A minibinder against a bacterial carrier domain

The target was a carrier domain-containing protein from Pseudomonadota, possibly one domain of a longer chain. All structures and binding effects described here were predicted by computation, and none was measured in a laboratory.

Target sequence: MSDNSMAVTENKIKEIVEVALDKELDEFSMSANFYEEYEMDSLGAVALLVEMQKGFKVKVPEAEMPKILTGNDLRELIVKLIRNKNDADGK

Starting design: SEFKKRQKKFEKTTRRLIKLLEKKAKRIERKDPSPGNPLARMFYDAPIILEELIKLMKAGGLSDKKVELVEEIAEFMEPEDEEEEEEEEEN

In silico complex, binder last:
């Protein structure tokens, strides 16, 4: 099965995180905790919610946001949401 | 001046966003009143940071990127109700 409507690449995730942090990261790690390593704050977390929805064109449940601590967490959620969107397209 | 107009527009937009985030946080707390609910904290703490950005904007120290980010968040947080209001009434 190909869920190929969106590219969920490390570069795109880095861009989204940099926008939410409002700073450029010299080294971005998909396993780094945003709050511990990149000093993300609550406004950044809200921004991340917005940028994820905008960048991947999915609806992100707000309850999931406290669980998103790393780029890997972000990627896993987005992949799941894209699959759910494809399943719900007839509605 | 044009800078004063930009400052007033940013403050109006940002105070609207603060109200939307606080309303969302209150709704979340009503559904789950656990002390330290991390989702509610995210939406309550972001307004504190936004107040500081208003001060920074007035001092001329807020980057255009940060202004654009806040405006983008404000747009996404607007309710998608059938009616939009431009009145200044707030409660």
């Amino acid at each position: 099965m190909s869920d190929n409507s969106m590219a969920v690449t490390e570069n795109k995730i880095k861009e989204i995180v940099e926008v939410a942090l409002d700073k450029e990261l010299d080294e971005f790690s998909m396993s780094a905790n945003f709050y511990e390593e990149y000093e993300m704050d609550s406004l950044g977390a809200v921004a991340l919610l917005v940028e994820m929805q905008k960048g991947f064109k999915v609806k992100v449940p707000e309850a999931e946001m406290p669980k998103i601590l790393t780029g890997n967490d972000l990627r896993e959620l987005i992949v799941k949401l894209i699959r759910n969107k494809n399943d719900a397209d007839g509605k | 001046s044009e800078f004063k107009k930009r400052q007033k527009k940013f403050e109006k937009t940002t105070r609207r966003l603060i109200k939307l985030l606080e309303k969302k946080a209150k709704r979340i707390e009503r559904k789950d009143p656990s002390p330290g609910n991390p989702l509610a904290r995210m939406f309550y703490d972001a307004p504190i940071i936004l107040e500081e950005l208003i001060k920074l904007m007035k001092a001329g120290g807020l980057s255009d990127k940060k202004v654009e980010l806040v405006e983008e968040i404000a747009e996404f947080m607007e309710p998608e109700d059938e009616e939009e209001e431009e009145e200044e009434e707030e409660n």

The binder, 91 residues long, met the target with three helices. Helix 2 laid M42, F43, A46, I49 and L50 over the target's stretch from D41 to V46, while its P38 and L39 reached the patch from target E62 to P66. Helix 3 set L69, I73 and F76 against the target's face from A47 to K54. At the rim, binder K24 (helix 1), K66 and E72 formed salt bridges with target E62, D22 and K54, respectively.

1. T13→V + D64→K changed positions in helices 1 and 3 that had no lasting contact with the target. Predicted binding was essentially unchanged. Neither new side chain reached the target, and the starting design remained the running best.

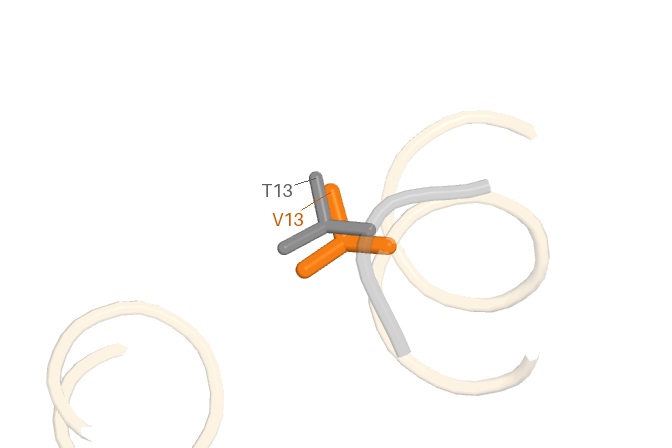
T13→V, with no target residue near enough to draw; close-ups show the old side chain in gray, the new one in orange and target residues in blue. Throughout, dashed lines are the polar contacts of just the one model drawn; the description keeps to bonds found in a majority of the models.

2. L50→V + I73→E + F76→L replaced side chains resting on target L43, on A47 and V50, and on V50, Q53 and K54, respectively. Computed binding went down sharply. Binder V50 still met L43, but L76 lost Q53, and E73 left target V50 and lay near target E51. An acid on a nonpolar patch, beside another acid, may have contributed.

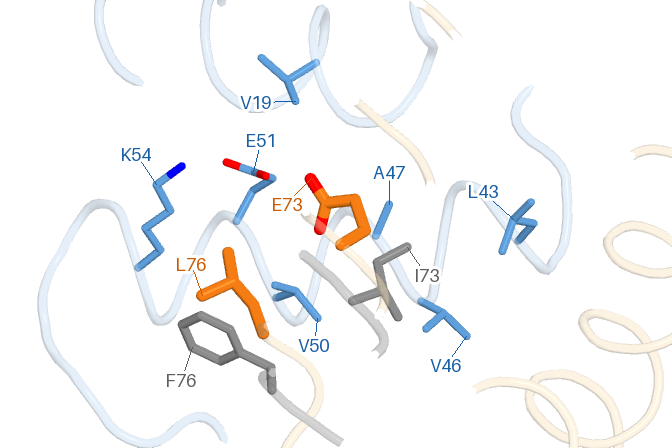
I73→E and F76→L, with target V46, A47, V50, E51 and K54.

3. In E52→K + K65→R + P79→A, only K65, in helix 3, had reached the target, grazing D22. The variant was predicted to bind better and became the running best. R65 formed a salt bridge with D22, while K52 and A79 stayed clear of the target. Arginine's broad guanidinium group pairs well with a carboxylate, a plausible source of the gain, though the mutation was never tested alone.

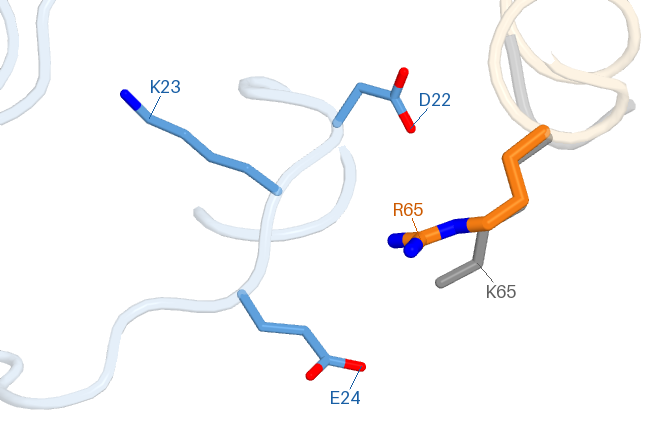
K65→R, with target D22, K23 and E24.

4. L39→E + I73→F + E84→R altered a leucine lying on target E62 and P66, an isoleucine on target A47, and a glutamate near target E62. Predicted binding was much weaker. R84 made no contact and F73 spread over target L43, V46, A47 and V50, but E39 lost P66 and brought its own negative charge to E62. That exchange of packing for repulsion was a likely cost.

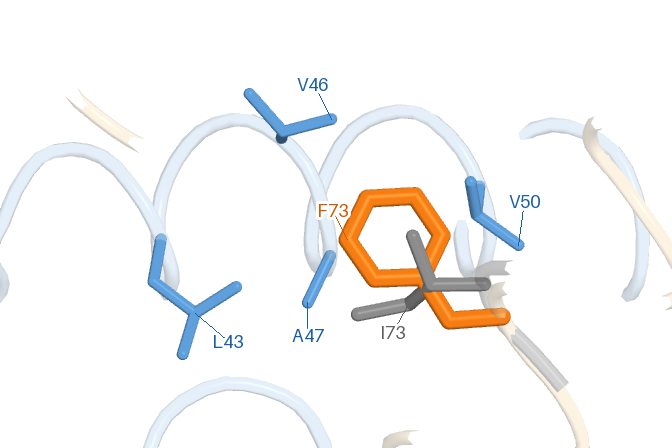
I73→F, with target L43, V46, A47 and V50.

5. F43→E + E72→R + E83→Q removed a ring that sat on target V46 and two acids paired with target K54 and K59. The mutations were predicted to destabilize the complex. E43 and Q83 lost touch with the target, and binder M42 slipped off A45 and M65. R72 bridged to target E51 but now faced the like charge of K54, so the new pair probably could not repay the losses.

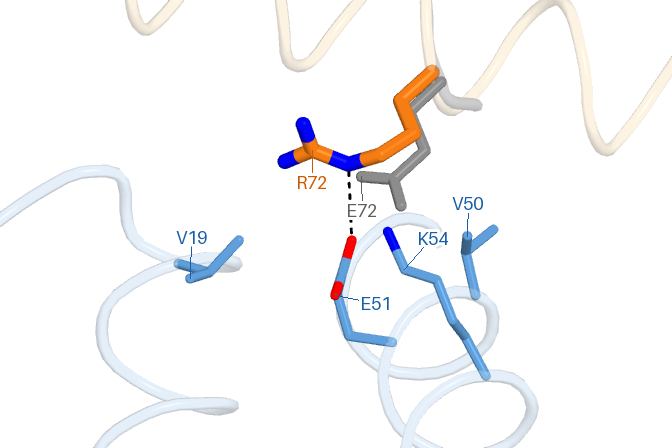
E72→R, with target V19, V50, E51 and K54.

6. K24→L + L39→W + E72→Y replaced the partners of target E62 and K54, along with the leucine on E62 and P66. This variant was predicted to bind far worse. L24 made no contact, and W39 shifted to target M65. Y72 lay across target V50, E51 and K54 and hydrogen-bonded to E51, which apparently did not make up for the missing salt bridges and displaced packing.

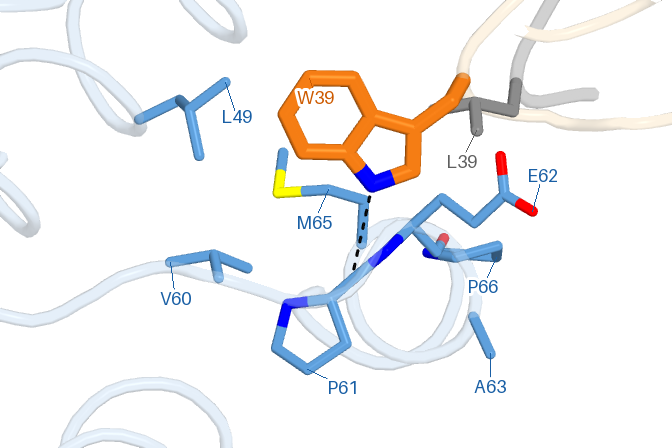
L39→W, with target L49, E62, A63, M65 and P66.

7. K24→W + L39→Y + E80→K changed the lysine paired with target E62, the leucine beside E62 and P66, and an acid that bridged to target K59 while lying near E62. Computed binding went down. W24 only brushed E62, Y39 covered E62, A63 and P66, and K80 switched its salt bridge to E62. The original charge pairs may have been better placed, or tyrosine may have fitted less well.

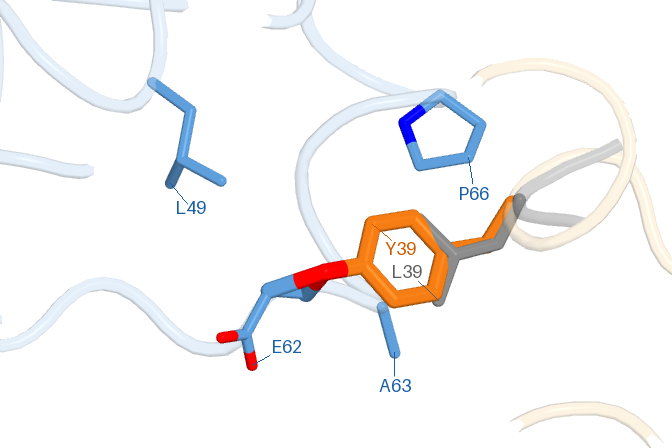
L39→Y, with target L49, E62, A63 and P66.

8. L50→Y + F76→L + E80→S involved the binder's contacts with target L43, with V50 and Q53, and with K59. The complex was predicted to be strongly destabilized. Y50 stayed on L43, but binder A46 lost it. L76 met target L49 and V50, and S80 traded the salt bridge for a hydrogen bond to E62. Disturbed packing around L43 and the lost charge pair were both possible causes.

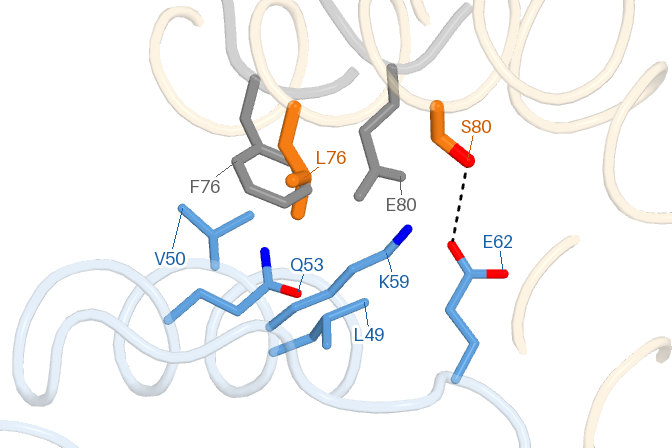
F76→L and E80→S, with target L49, V50, Q53, K59 and E62.

9. S63→N + F76→G changed a loop serine at the fringe of target D22 and the ring on target V50 and Q53. Predicted binding was weaker. N63 remained as peripheral as the serine, while G76 scarcely reached V50. Glycine probably left that valine uncovered, and it also tends to loosen a helix.

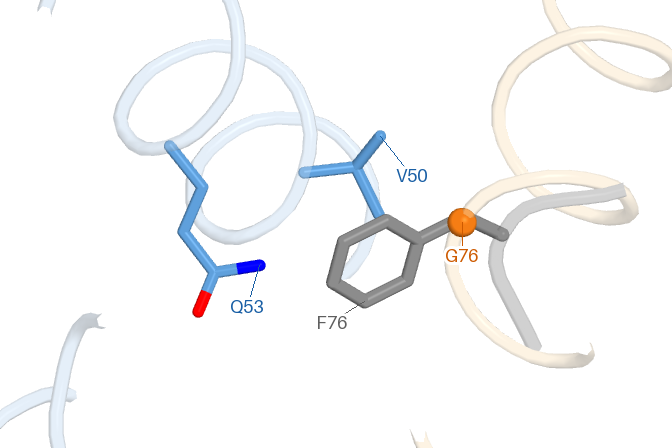
F76→G, with target V50 and Q53.

10. I49→M + F76→Q replaced the isoleucine over target D41, S42 and L43 and the same ring on V50 and Q53. Computed binding held about level, leaving the running best in place. M49 kept D41 and L43, and Q76 still leaned on V50. This suggested that position 76 could do without an aromatic ring.

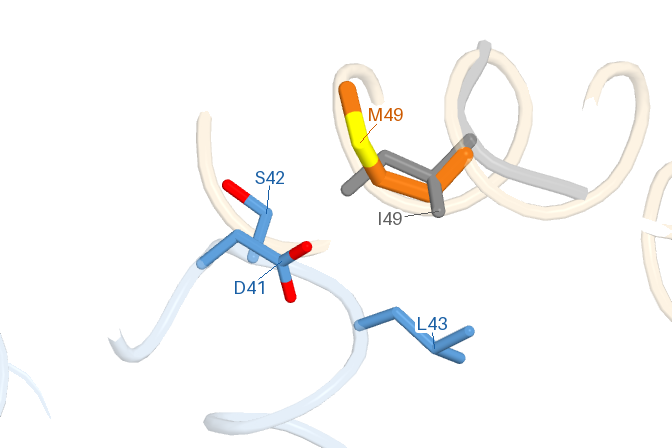
I49→M, with target D41, S42 and L43.

11. L39→E + M42→F + I73→F altered residues touching target E62 and P66; A45, V46 and M65; and A47, respectively. The variant was predicted to bind far worse. No reliable bound arrangement emerged, so contacts could not explain the result. It shared E39 and F73 with variant 4, which cast suspicion on one or both.

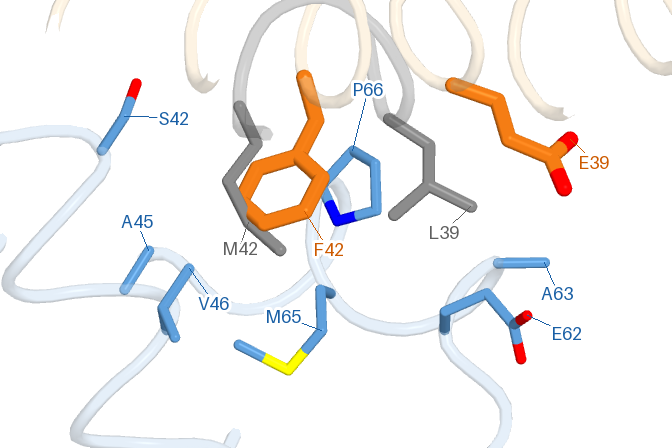
M42→F and L39→E, with target S42, A45, V46, E62, M65 and P66.

12. P38→R + M42→I + Y44→R changed three helix 2 residues: the proline on target P66, the methionine on A45, V46 and M65, and a tyrosine away from the interface. Predicted binding stayed much the same, and the mutations were not kept. R38 still met P66, I42 retained only A45, and R44 touched nothing on the target. The contacts did not explain why the reduced packing cost so little.

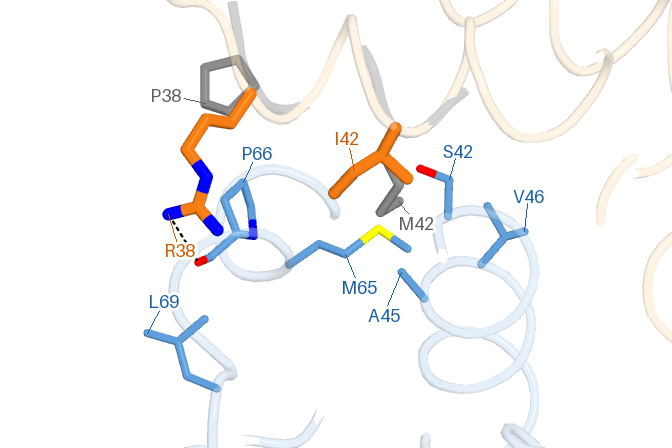
M42→I and P38→R, with target A45, V46, M65 and P66.

13. L21→Y + I49→V + E80→A replaced a helix 1 leucine on target V46, the isoleucine over D41 to L43, and the partner of K59. Computed binding fell steeply. Y21 kept V46, but V49 lost S42, A80 made no contact, and binder A46 came off L43. Thinner packing and the missing salt bridge may both have mattered.

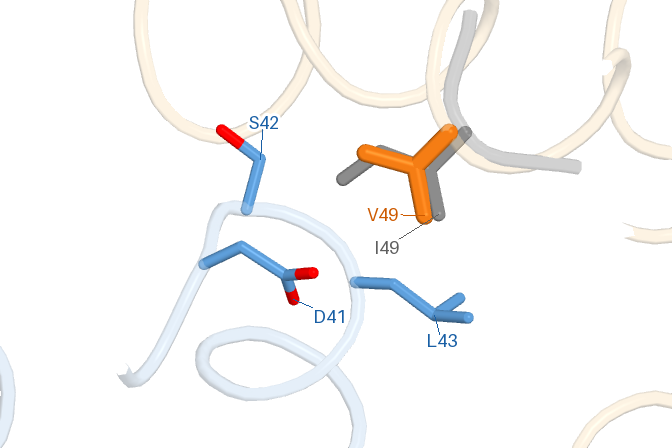
I49→V, with target D41, S42 and L43.

14. L21→A + I49→F + L50→M changed the leucine on target V46 and two neighbors covering target L43. Predicted binding was again much weaker. F49 and M50 kept their predecessors' partners, but A21 no longer reached V46, and binder A46 lost L43. Touching the same residues apparently did not guarantee the same fit.

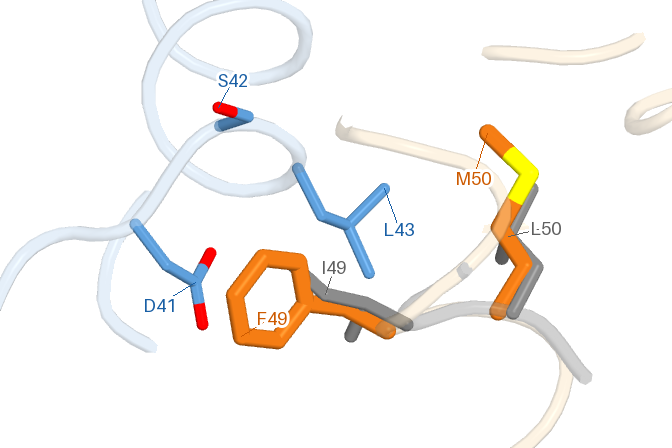
I49→F and L50→M, with target D41, S42 and L43.

15. D45→S + L53→I + I73→W altered two helix 2 residues that skimmed target S42 and L43, and the isoleucine on target A47. The variant was predicted to bind about equally well and was not adopted. S45 and I53 remained marginal, while W73 covered L43, A47 and V50 and hydrogen-bonded to target E51. There was evidently room for a large ring, so bulk alone was unlikely to explain the F73 variants.

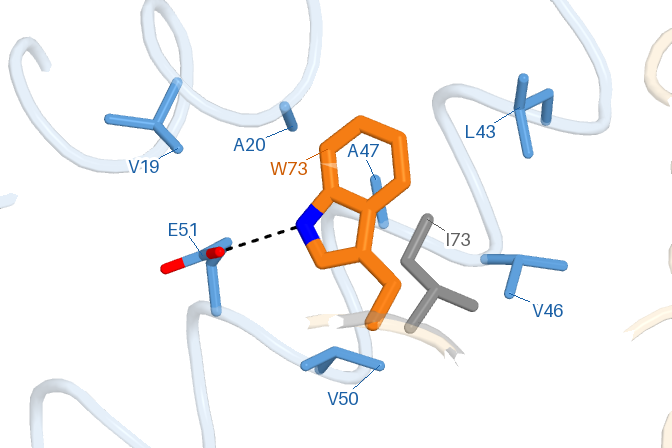
I73→W, with target L43, A47, V50 and E51.

16. P47→A + F76→V replaced a helix 2 proline with no target contact and the ring on target V50 and Q53. Computed binding went up, making this the running best. V76 held only V50, the new alanine stayed off the target, and binder F43 regained a contact with E62 lost in variant 3. Removing a proline may have steadied the helix, or compact valine may have suited the site; the two effects were not separated.

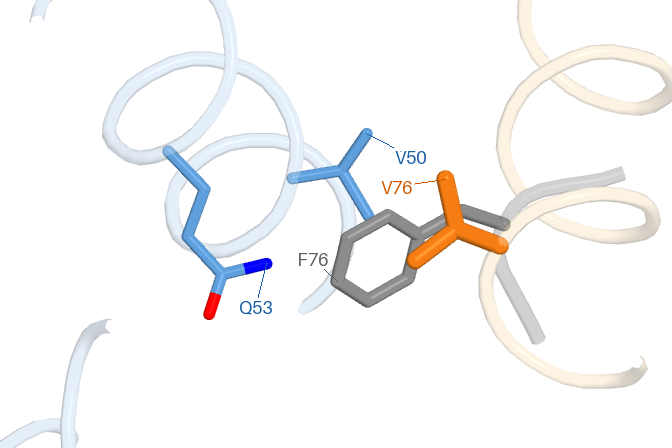
F76→V, with target V50 and Q53.

Variant 16 was the best overall and was predicted to bind better than the start, with a confidently modelled interface. It carried P47→A + E52→K + K65→R + F76→V + P79→A.

Final design: SEFKKRQKKFEKTTRRLIKLLEKKAKRIERKDPSPGNPLARMFYDAAIILEKLIKLMKAGGLSDRKVELVEEIAEVMEAEDEEEEEEEEEN

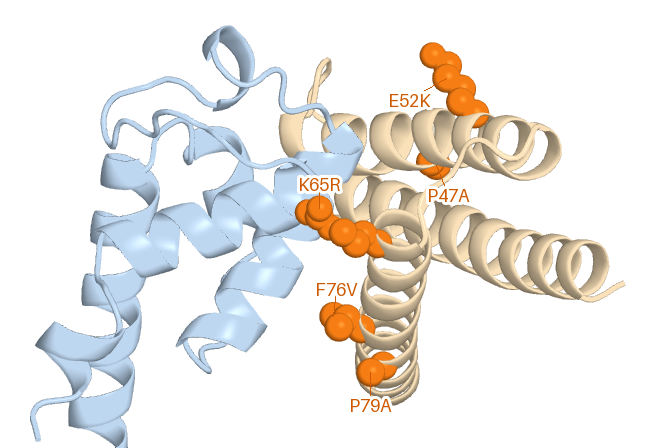
The whole final complex, with the target in pale blue, the binder in pale orange and side chains that differ from the start as orange spheres.

Every variant combined mutations, so preferences at single positions remain inferences. The predictions favored a nonpolar center: binder A46, I49 and L50 around target L43; L21, M42 and F43 around target V46; and L69, I73 and V76 along target A47 and V50. Leucine was best left at 21, 39 and 50, since every variant replacing one was predicted to bind worse. There was latitude for methionine at 49, isoleucine at 42 and tryptophan at 73. Position 76 appeared to need a side chain on target V50, with valine in the best design, although both leucine variants fared poorly.

At the rim, the predictions favored complementary charges: binder K24 for target E62, R65 and K66 for D22, E72 for K54, and E80 for K59. They argued against giving up those pairs, putting acids at the packing positions 39, 43 and 73, or leaving glycine at 76.